# Mutational analysis of a minibinder against an IS200/IS605 family transposase

The starting design was a 63-residue minibinder modelled against an IS200/IS605 family transposase from the Terrabacteria group. All structures and changes in binding described here were computed, and none was measured.

Target sequence: MPKSCTYVYVHFVWATWDRQPFITPDIEEPIYQCIAEKCHELQCGLLVIGGIADHVHVLARLHPTVSIAKLAKGMKGGSSHLMTHMIKQATPFRWQGCYGAFSVSQSHVRSVNDYIKHQKQRHAQDKLWPLLETCEEYADPNL

Starting design: MRVEKKIELENLTKEEVERLVRENGIDPANVVVVPDGDEVHVYFSTAEIFRAFLRALYRRMNQ

Predicted starting complex, target first:
Amino acid sequence: MPKSCTYVYVHFVWATWDRQPFITPDIEEPIYQCIAEKCHELQCGLLVIGGIADHVHVLARLHPTVSIAKLAKGMKGGSSHLMTHMIKQATPFRWQGCYGAFSVSQSHVRSVNDYIKHQKQRHAQDKLWPLLETCEEYADPNL
Amino acid sequence: MRVEKKIELENLTKEEVERLVRENGIDPANVVVVPDGDEVHVYFSTAEIFRAFLRALYRRMNQ
């Protein structure tokens, strides 16, 4: 598909199962790299990945043919497959079943990017934006 | 060789890891591959080599 003039940014967030601290320093890079490669595979522009041991944030520019669900499931599924089939782990690895996704206006892309880039510092200092940490299941009021 | 990064892999043999290194243009002088039972332990001299290996591993997973 030819490049189009679309600037649709989505901030994804999801946690490990039961918010267990499964993302240790030694597996964080493999997980993040897998997520980055999935974004590339789906032609979505990855801006930043960040997080701590129990959750991940991704800011991406969607390709016009890729749904929020397709990208989220691709990122979670690809990294889960890597963890369960390729990389040895001290404890079983598992993601939660749901994810949060928030549209990001073009004027806020930089601030959200900085928020995600500094996740470890922000959590250590309790300088969080609570809405952007929300990844619990919710009912869609229009369905 | 100085070691900056390590990864422990399952379901890959030493030979498969070494092939992945060669086929993706990674200088084998910067990578040490040690089989350990059902696992393979892989050591990397730099973070840059490690990330190149991770990209190769991901692409193999999707073939």

The binder's second helix lay along the target helix running from Glu29 to Glu41. Binder residues Phe50, Leu54, Arg55 and Tyr58 packed along this surface, while Arg51 and Arg59 formed salt bridges with the target's Glu29 and Glu37. The binder's Leu57 and Met61 reached a second target helix, which carries His81, Leu82 and Met86. Alongside, the binder's first strand and the following loop made backbone hydrogen bonds with the target's His85, Met86 and Lys88.

Each variant was made from, and compared with, the best design available at the time, termed the working design.

## L12Q

A first look at L12Q suggested no real change in predicted binding. In the binder's loop, Leu12 had packed against the target's Met86, which the polar glutamine only grazed. That contact therefore appeared dispensable, and the starting design was retained.

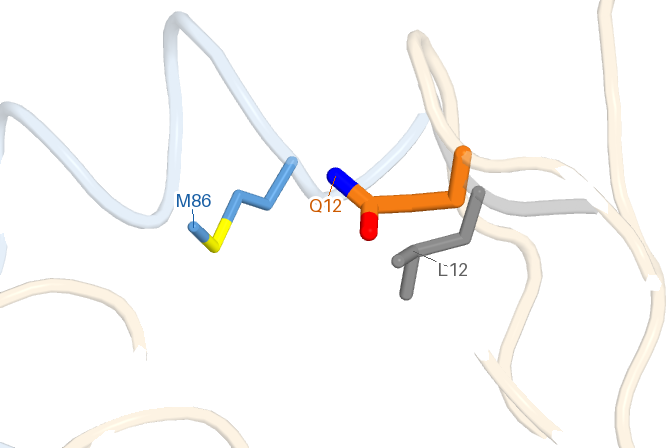
L12Q beside the target's Met86, with the old side chain in gray, the new one in orange and target residues in blue. Only one of the repeated predictions is pictured each time, with dashes for its possible hydrogen bonds; some don't hold up in repeat predictions, and the text doesn't count them.

## L57A

As for L57A, predicted binding suffered, and the variant could not be placed reliably on the target. Leu57, in the second helix, had rested against the target's Met86. Truncation to a methyl group probably removed useful hydrophobic contact, although it may also have loosened the binder's own core. Leucine was kept.

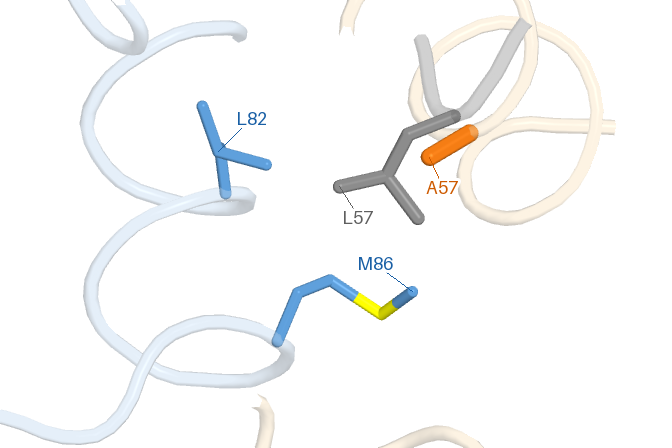
L57A overlaid on the earlier design's pose, with target residues Leu82 and Met86.

## E10D, R55P and Y58H

The combination of E10D, R55P and Y58H was computed to be unfavorable for binding and was discarded. No dependable pose emerged. Previously, the binder's Glu10 had bonded to the backbone of Met86, Arg55 had packed on Gln33 and Glu37, and Tyr58 had lain across Cys34, Glu37 and Lys38. A proline within the second helix is a plausible cause, since it cannot donate a helical hydrogen bond, but its effect was not isolated.

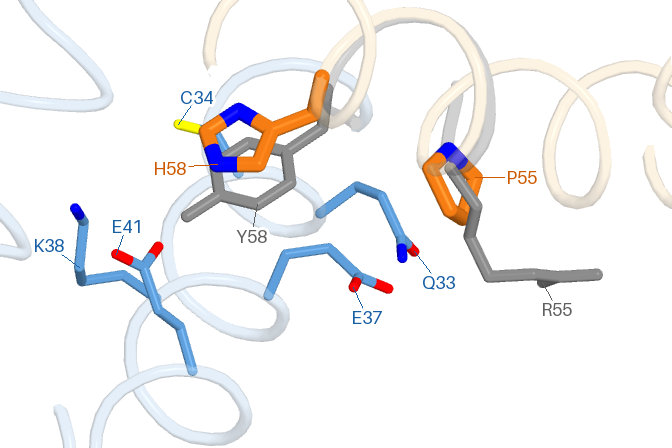
Y58H and R55P overlaid on the earlier design's pose, with target residues Gln33, Cys34, Glu37, Lys38 and Glu41.

## L12F, E39W and M61S

On this prediction, L12F, E39W and M61S together would weaken binding, and they were not adopted. They replaced the binder residues that had met the target's Met86, Lys88 and the His81–Leu82 pair, respectively. Added aromatic bulk, a forfeited salt bridge or a polar serine beside leucine could each have contributed, but the pose was too uncertain to say.

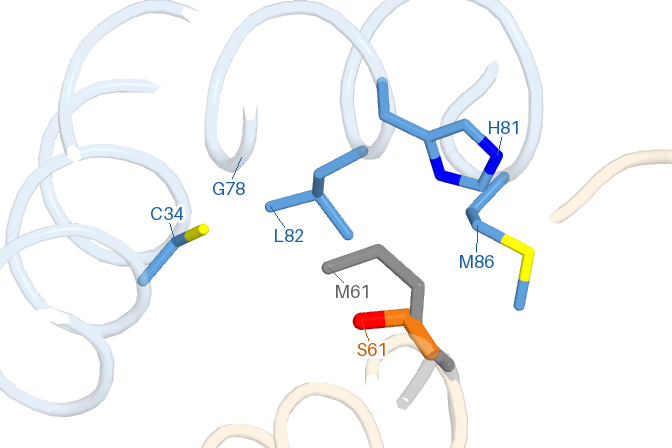
M61S overlaid on the earlier design's pose, with target residues Cys34, Gly78, His81, Leu82 and Met86.

## E39K, F50D and R59K

In the model, E39K, F50D and R59K jointly seemed to hurt binding, leaving no trustworthy pose, and were set aside. The binder's Glu39 and Arg59 had paired with the target's Lys88 and Glu37, and Phe50 had covered Glu29 and Pro30. Aspartate at position 50 would exchange that ring for a negative charge near a glutamate, a likely but unproven liability.

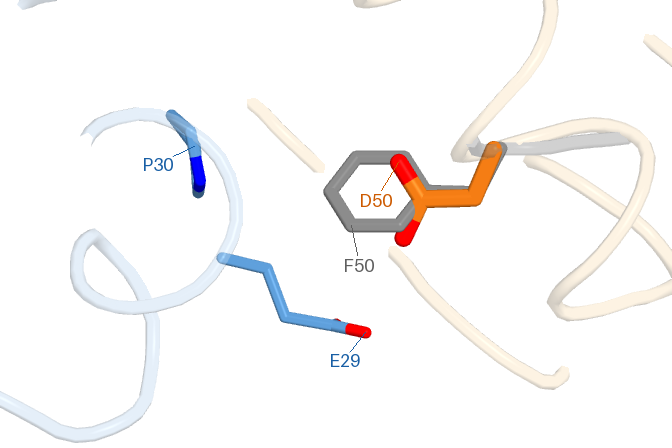
F50D overlaid on the earlier design's pose, with target residues Glu29 and Pro30.

## R60T

With R60T, predicted binding declined and no convincing pose was found, so the mutation was dropped. Arg60, late in the second helix, had only brushed the target's Met86, and its contacts do not explain the result. Threonine's modest helix propensity may have played a part.

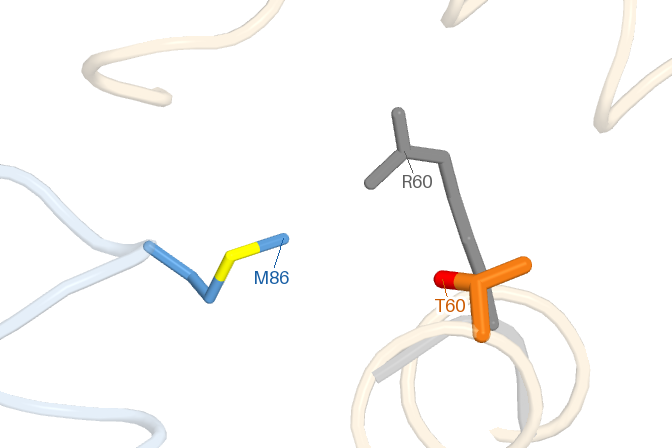
R60T overlaid on the earlier design's pose, with the target's Met86.

## Y58I

Y58I was predicted to be strongly favorable for binding and entered the working design. Tyr58 had packed on the target's Cys34, Glu37 and Lys38 and hydrogen-bonded to Glu41. Isoleucine kept Cys34 and Glu37 and added Gln33 and Leu82, thereby touching both target helices. A compact aliphatic side chain apparently suited the space between them better than the long phenolic one.

Nearby, the binder's Asn62 took up a hydrogen bond to Glu41 and Arg51 gained a backbone hydrogen bond with Gln33, while Phe50 lost Pro30 and Arg55 lost Gln33.

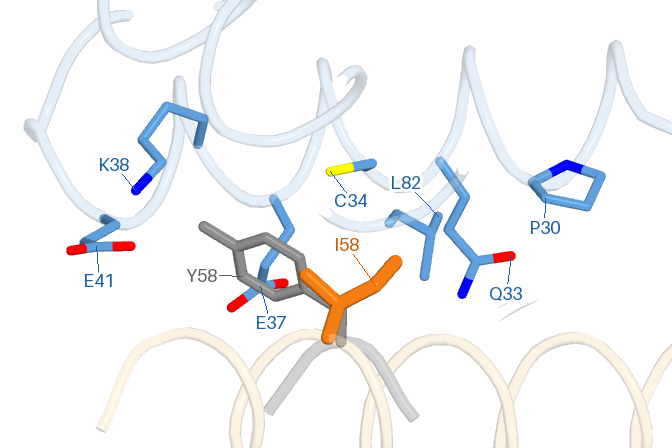
Y58I among target residues Pro30, Gln33, Cys34, Glu37, Lys38, Glu41 and Leu82.

## E8L

By the calculation, E8L would make binding stronger, and it was carried forward. In the working design, Glu8 of the first strand had held the target's Lys88 through a backbone hydrogen bond. Leucine preserved this bond and also packed on the lysine, whose methylene chain probably offered a suitable nonpolar surface. The binder's Glu10 shifted its packing from Lys88 to Met86.

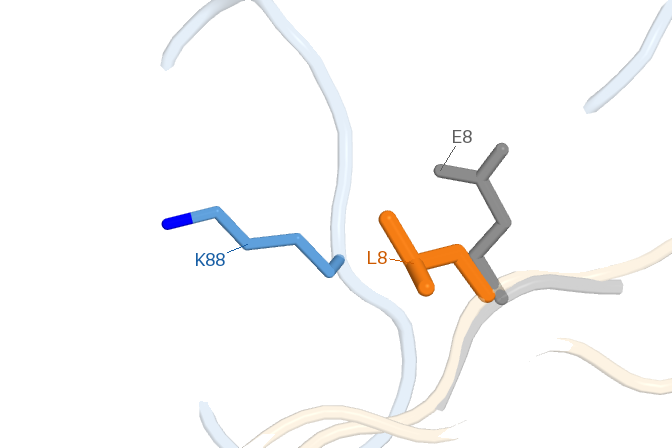
E8L beside the target's Lys88.

## R51F, L54E and R59E

Taken together, R51F, L54E and R59E appeared to hurt predicted binding severely and were rejected. The complex could no longer be modelled with confidence. The binder's Arg51 and Arg59 had formed salt bridges with Glu29 and Glu37, and Leu54 had packed on Pro30 and Gln33. Removing two positive charges and adding two negative ones plausibly set the helix against an acidic target surface.

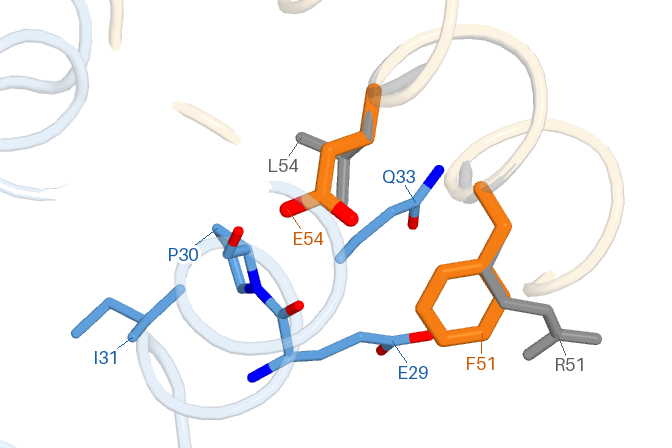
R51F and L54E overlaid on the earlier design's pose, with target residues Glu29, Pro30, Ile31 and Gln33.

## E10K, R60Y and M61A

In the case of E10K, R60Y and M61A, predicted binding improved, and all three joined the working design. Lys10 kept the glutamate's contacts with the target's His85 and Met86, extended its packing to Ile87 and Lys88, and hydrogen-bonded to the backbone of Thr84. Tyr60 packed on Met86, which arginine had hardly reached. Ala61 gave up methionine's packing on Gly78, His81 and Leu82, but touched Met86 and made a backbone hydrogen bond with His81.

The binder's Leu57 also gained Leu82 and Leu54 gained Glu29, although Arg51 and Leu9 lost some contacts. The smaller residue at position 61 may have let the helix settle closer, but the credit cannot be divided among the three mutations.

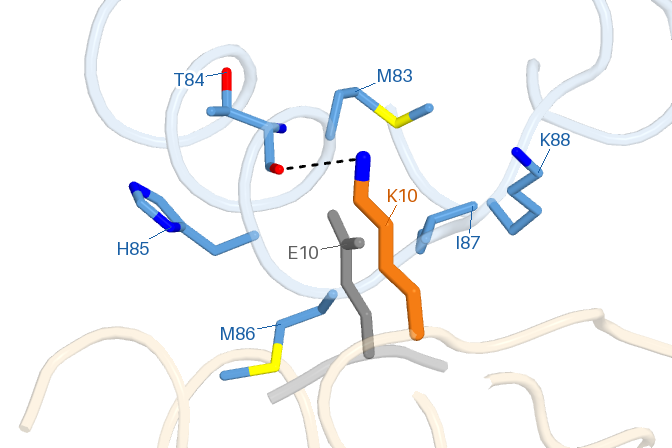
E10K alongside target residues Met83 through Lys88.

## E39R

E39R was computed to be essentially neutral for binding and was not retained. Glu39, on the binder's third strand, had formed a salt bridge with the target's Lys88, whereas arginine only packed against it. Tolerance of a charge reversal suggested that this ion pair contributed little.

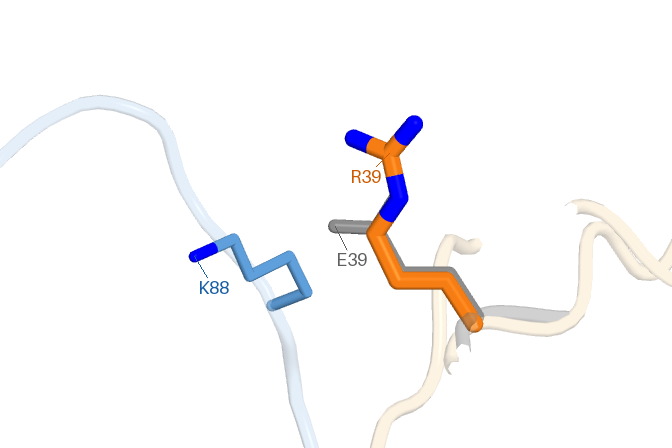
E39R beside the target's Lys88.

## I58V

According to the prediction, I58V would make binding weaker, so isoleucine remained. Valine still met the target's Gln33, Cys34 and Glu37 but, being one carbon shorter, no longer reached Leu82. The binder's Arg55 regained Gln33 without making up the difference. This supported the inference that position 58 benefited from spanning both target helices.

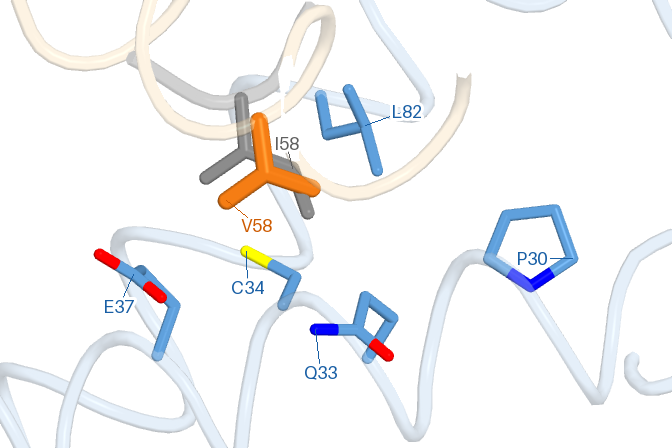
I58V among target residues Pro30, Gln33, Cys34, Glu37 and Leu82.

## L9W, K10I and F50Y

The set of L9W, K10I and F50Y seemed to damage modelled binding badly and was discarded. Ile10 scarcely met the target's Met86, where lysine had engaged Thr84 through Lys88. Trp9, replacing a leucine with only glancing contacts, took over the backbone bond and packing on Lys88 from Leu8, and Asn11 assumed the backbone bond to Met86. Tyr50 kept Glu29 but lost Pro30. The binder's strand and loop had apparently slipped by one residue, which may account for much of the loss.

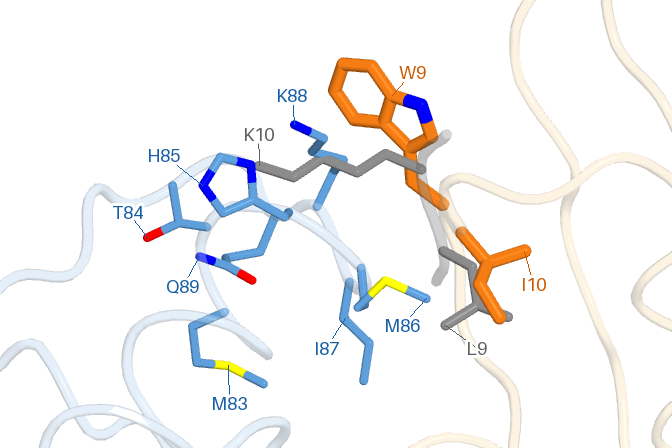
K10I and L9W alongside target residues Met83 through Gln89.

## L57M

As for L57M, predicted binding worsened, and leucine again stayed. Leu57 had packed on the target's Leu82 and Met86, whereas methionine exchanged Leu82 for Ile87. The binder's Ala61 also lost its backbone bond with His81. Considered with L57A, this suggested that the site required leucine's branched shape as well as a nonpolar side chain.

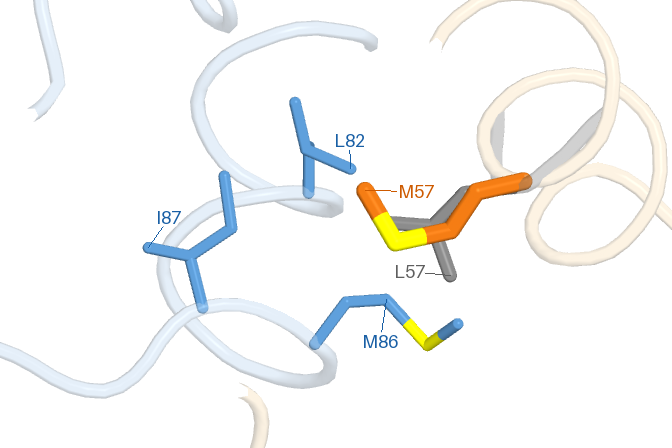
L57M among target residues Leu82, Met86 and Ile87.

## I7V, R55L and A61V

I7V, R55L and A61V were jointly predicted to be highly unfavorable and were not kept. Like their predecessors, the binder's Val7 packed on Ile87 and Leu55 on Glu37. Val61 touched His81 and Met86 but lacked alanine's backbone bond with His81. Crowding at position 61 and the loss of positive charge near Glu37 were both possible causes, though the largely preserved contacts hardly explained so large a decline.

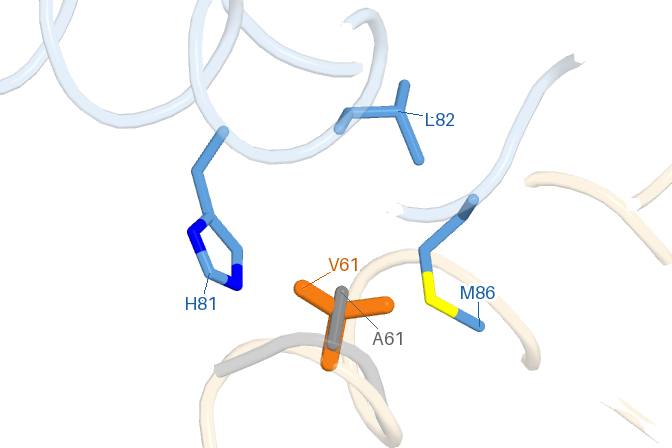
A61V among target residues His81, Leu82 and Met86.

## I58Q, A61R and N62H

On this prediction, I58Q, A61R and N62H would make binding much weaker, and the working design stood. Gln58 retained the target's Cys34 and Glu37 but lost Gln33 and Leu82. Arg61 found no stable partner in place of His81 and Met86, and position 62 remained peripheral. Polar side chains at positions 58 and 61 probably suited the surface around Leu82 and Met86 poorly, although neither was tested alone.

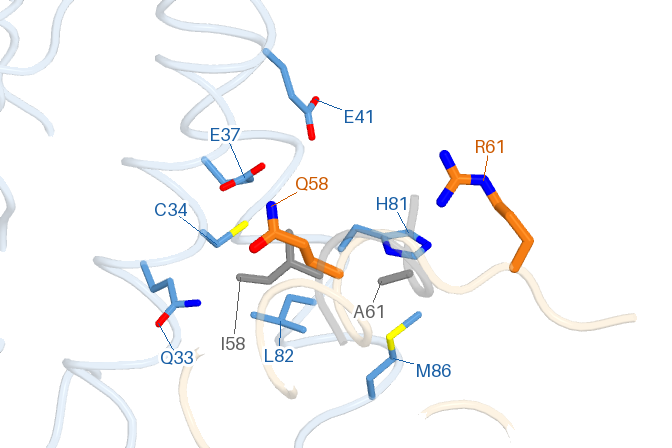
I58Q and A61R with target residues Gln33, Cys34, Glu37, Glu41, His81, Leu82 and Met86.

## E39Q

E39Q seemed to leave computed binding much as it was and was not adopted. Glutamine packed on the target's Lys88 without glutamate's salt bridge. As with E39R, charge at this binder position appeared to matter little.

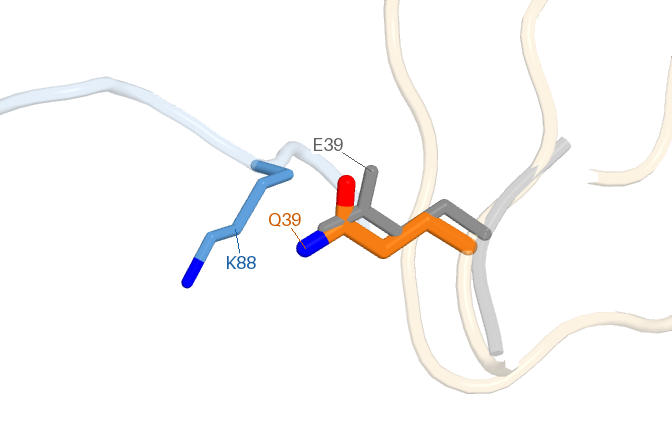
E39Q beside the target's Lys88.

## I58P

With I58P, predicted binding suffered greatly, and isoleucine was retained. Proline touched the target's Cys34 and Glu37 but lost Gln33 and Leu82. On either side of it, the binder's Arg55 lost Glu37 and Ala61 lost its bond with His81, consistent with a distorted helix compounding the poorer packing.

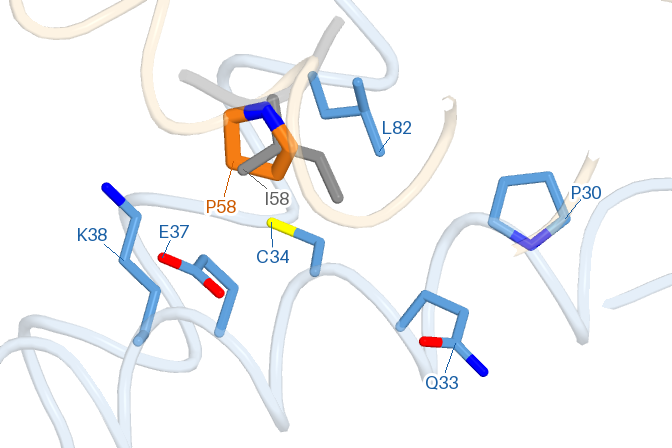
I58P among target residues Pro30, Gln33, Cys34, Glu37, Lys38 and Leu82.

## The final design and the preferences of the target

The best design carried E8L, E10K, Y58I, R60Y and M61A. Its interface was modelled with confidence, and its predicted binding was far better than that of the starting design.

Final design: MRVEKKILLKNLTKEEVERLVRENGIDPANVVVVPDGDEVHVYFSTAEIFRAFLRALIRYANQ

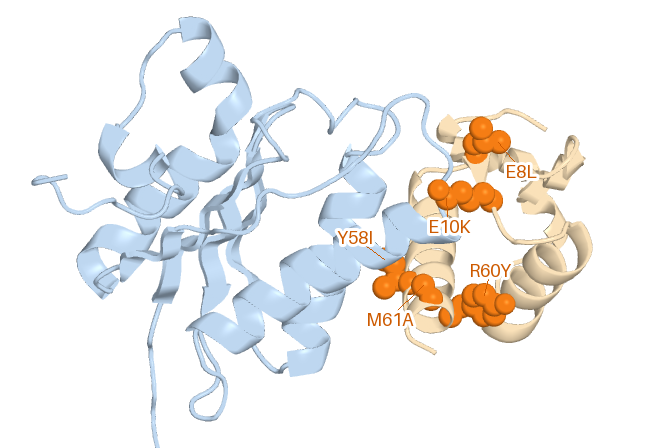
The whole final complex, with the target in pale blue, the binder in pale orange and side chains that differ from the start as orange spheres.

The predictions favored, above all, well-fitted aliphatic side chains on the binder's second helix: isoleucine at position 58, spanning the target's Cys34 and Leu82, and leucine at 57, against Leu82 and Met86. Every alternative tried at these positions fared worse. Tyrosine at 60 and a small alanine at 61 suited the Met86 surface, though their benefit was seen only together with Lys10.

Along the target's Thr84 to Lys88 segment, the models favored backbone hydrogen bonds from binder positions 8 and 10, with leucine at 8 and lysine at 10 supplying packing. Positions 12 and 39 tolerated the single substitutions tried. Evidence from combined mutations also favored keeping nonpolar Phe50 and Leu54 over the target's Pro30, and Arg51 and Arg59 opposite Glu29 and Glu37.

The predictions argued against proline in the second helix, threonine at 60 and, less certainly, acidic residues facing the target's glutamates, bulky or polar side chains at 61, and changes that shift the first strand out of register.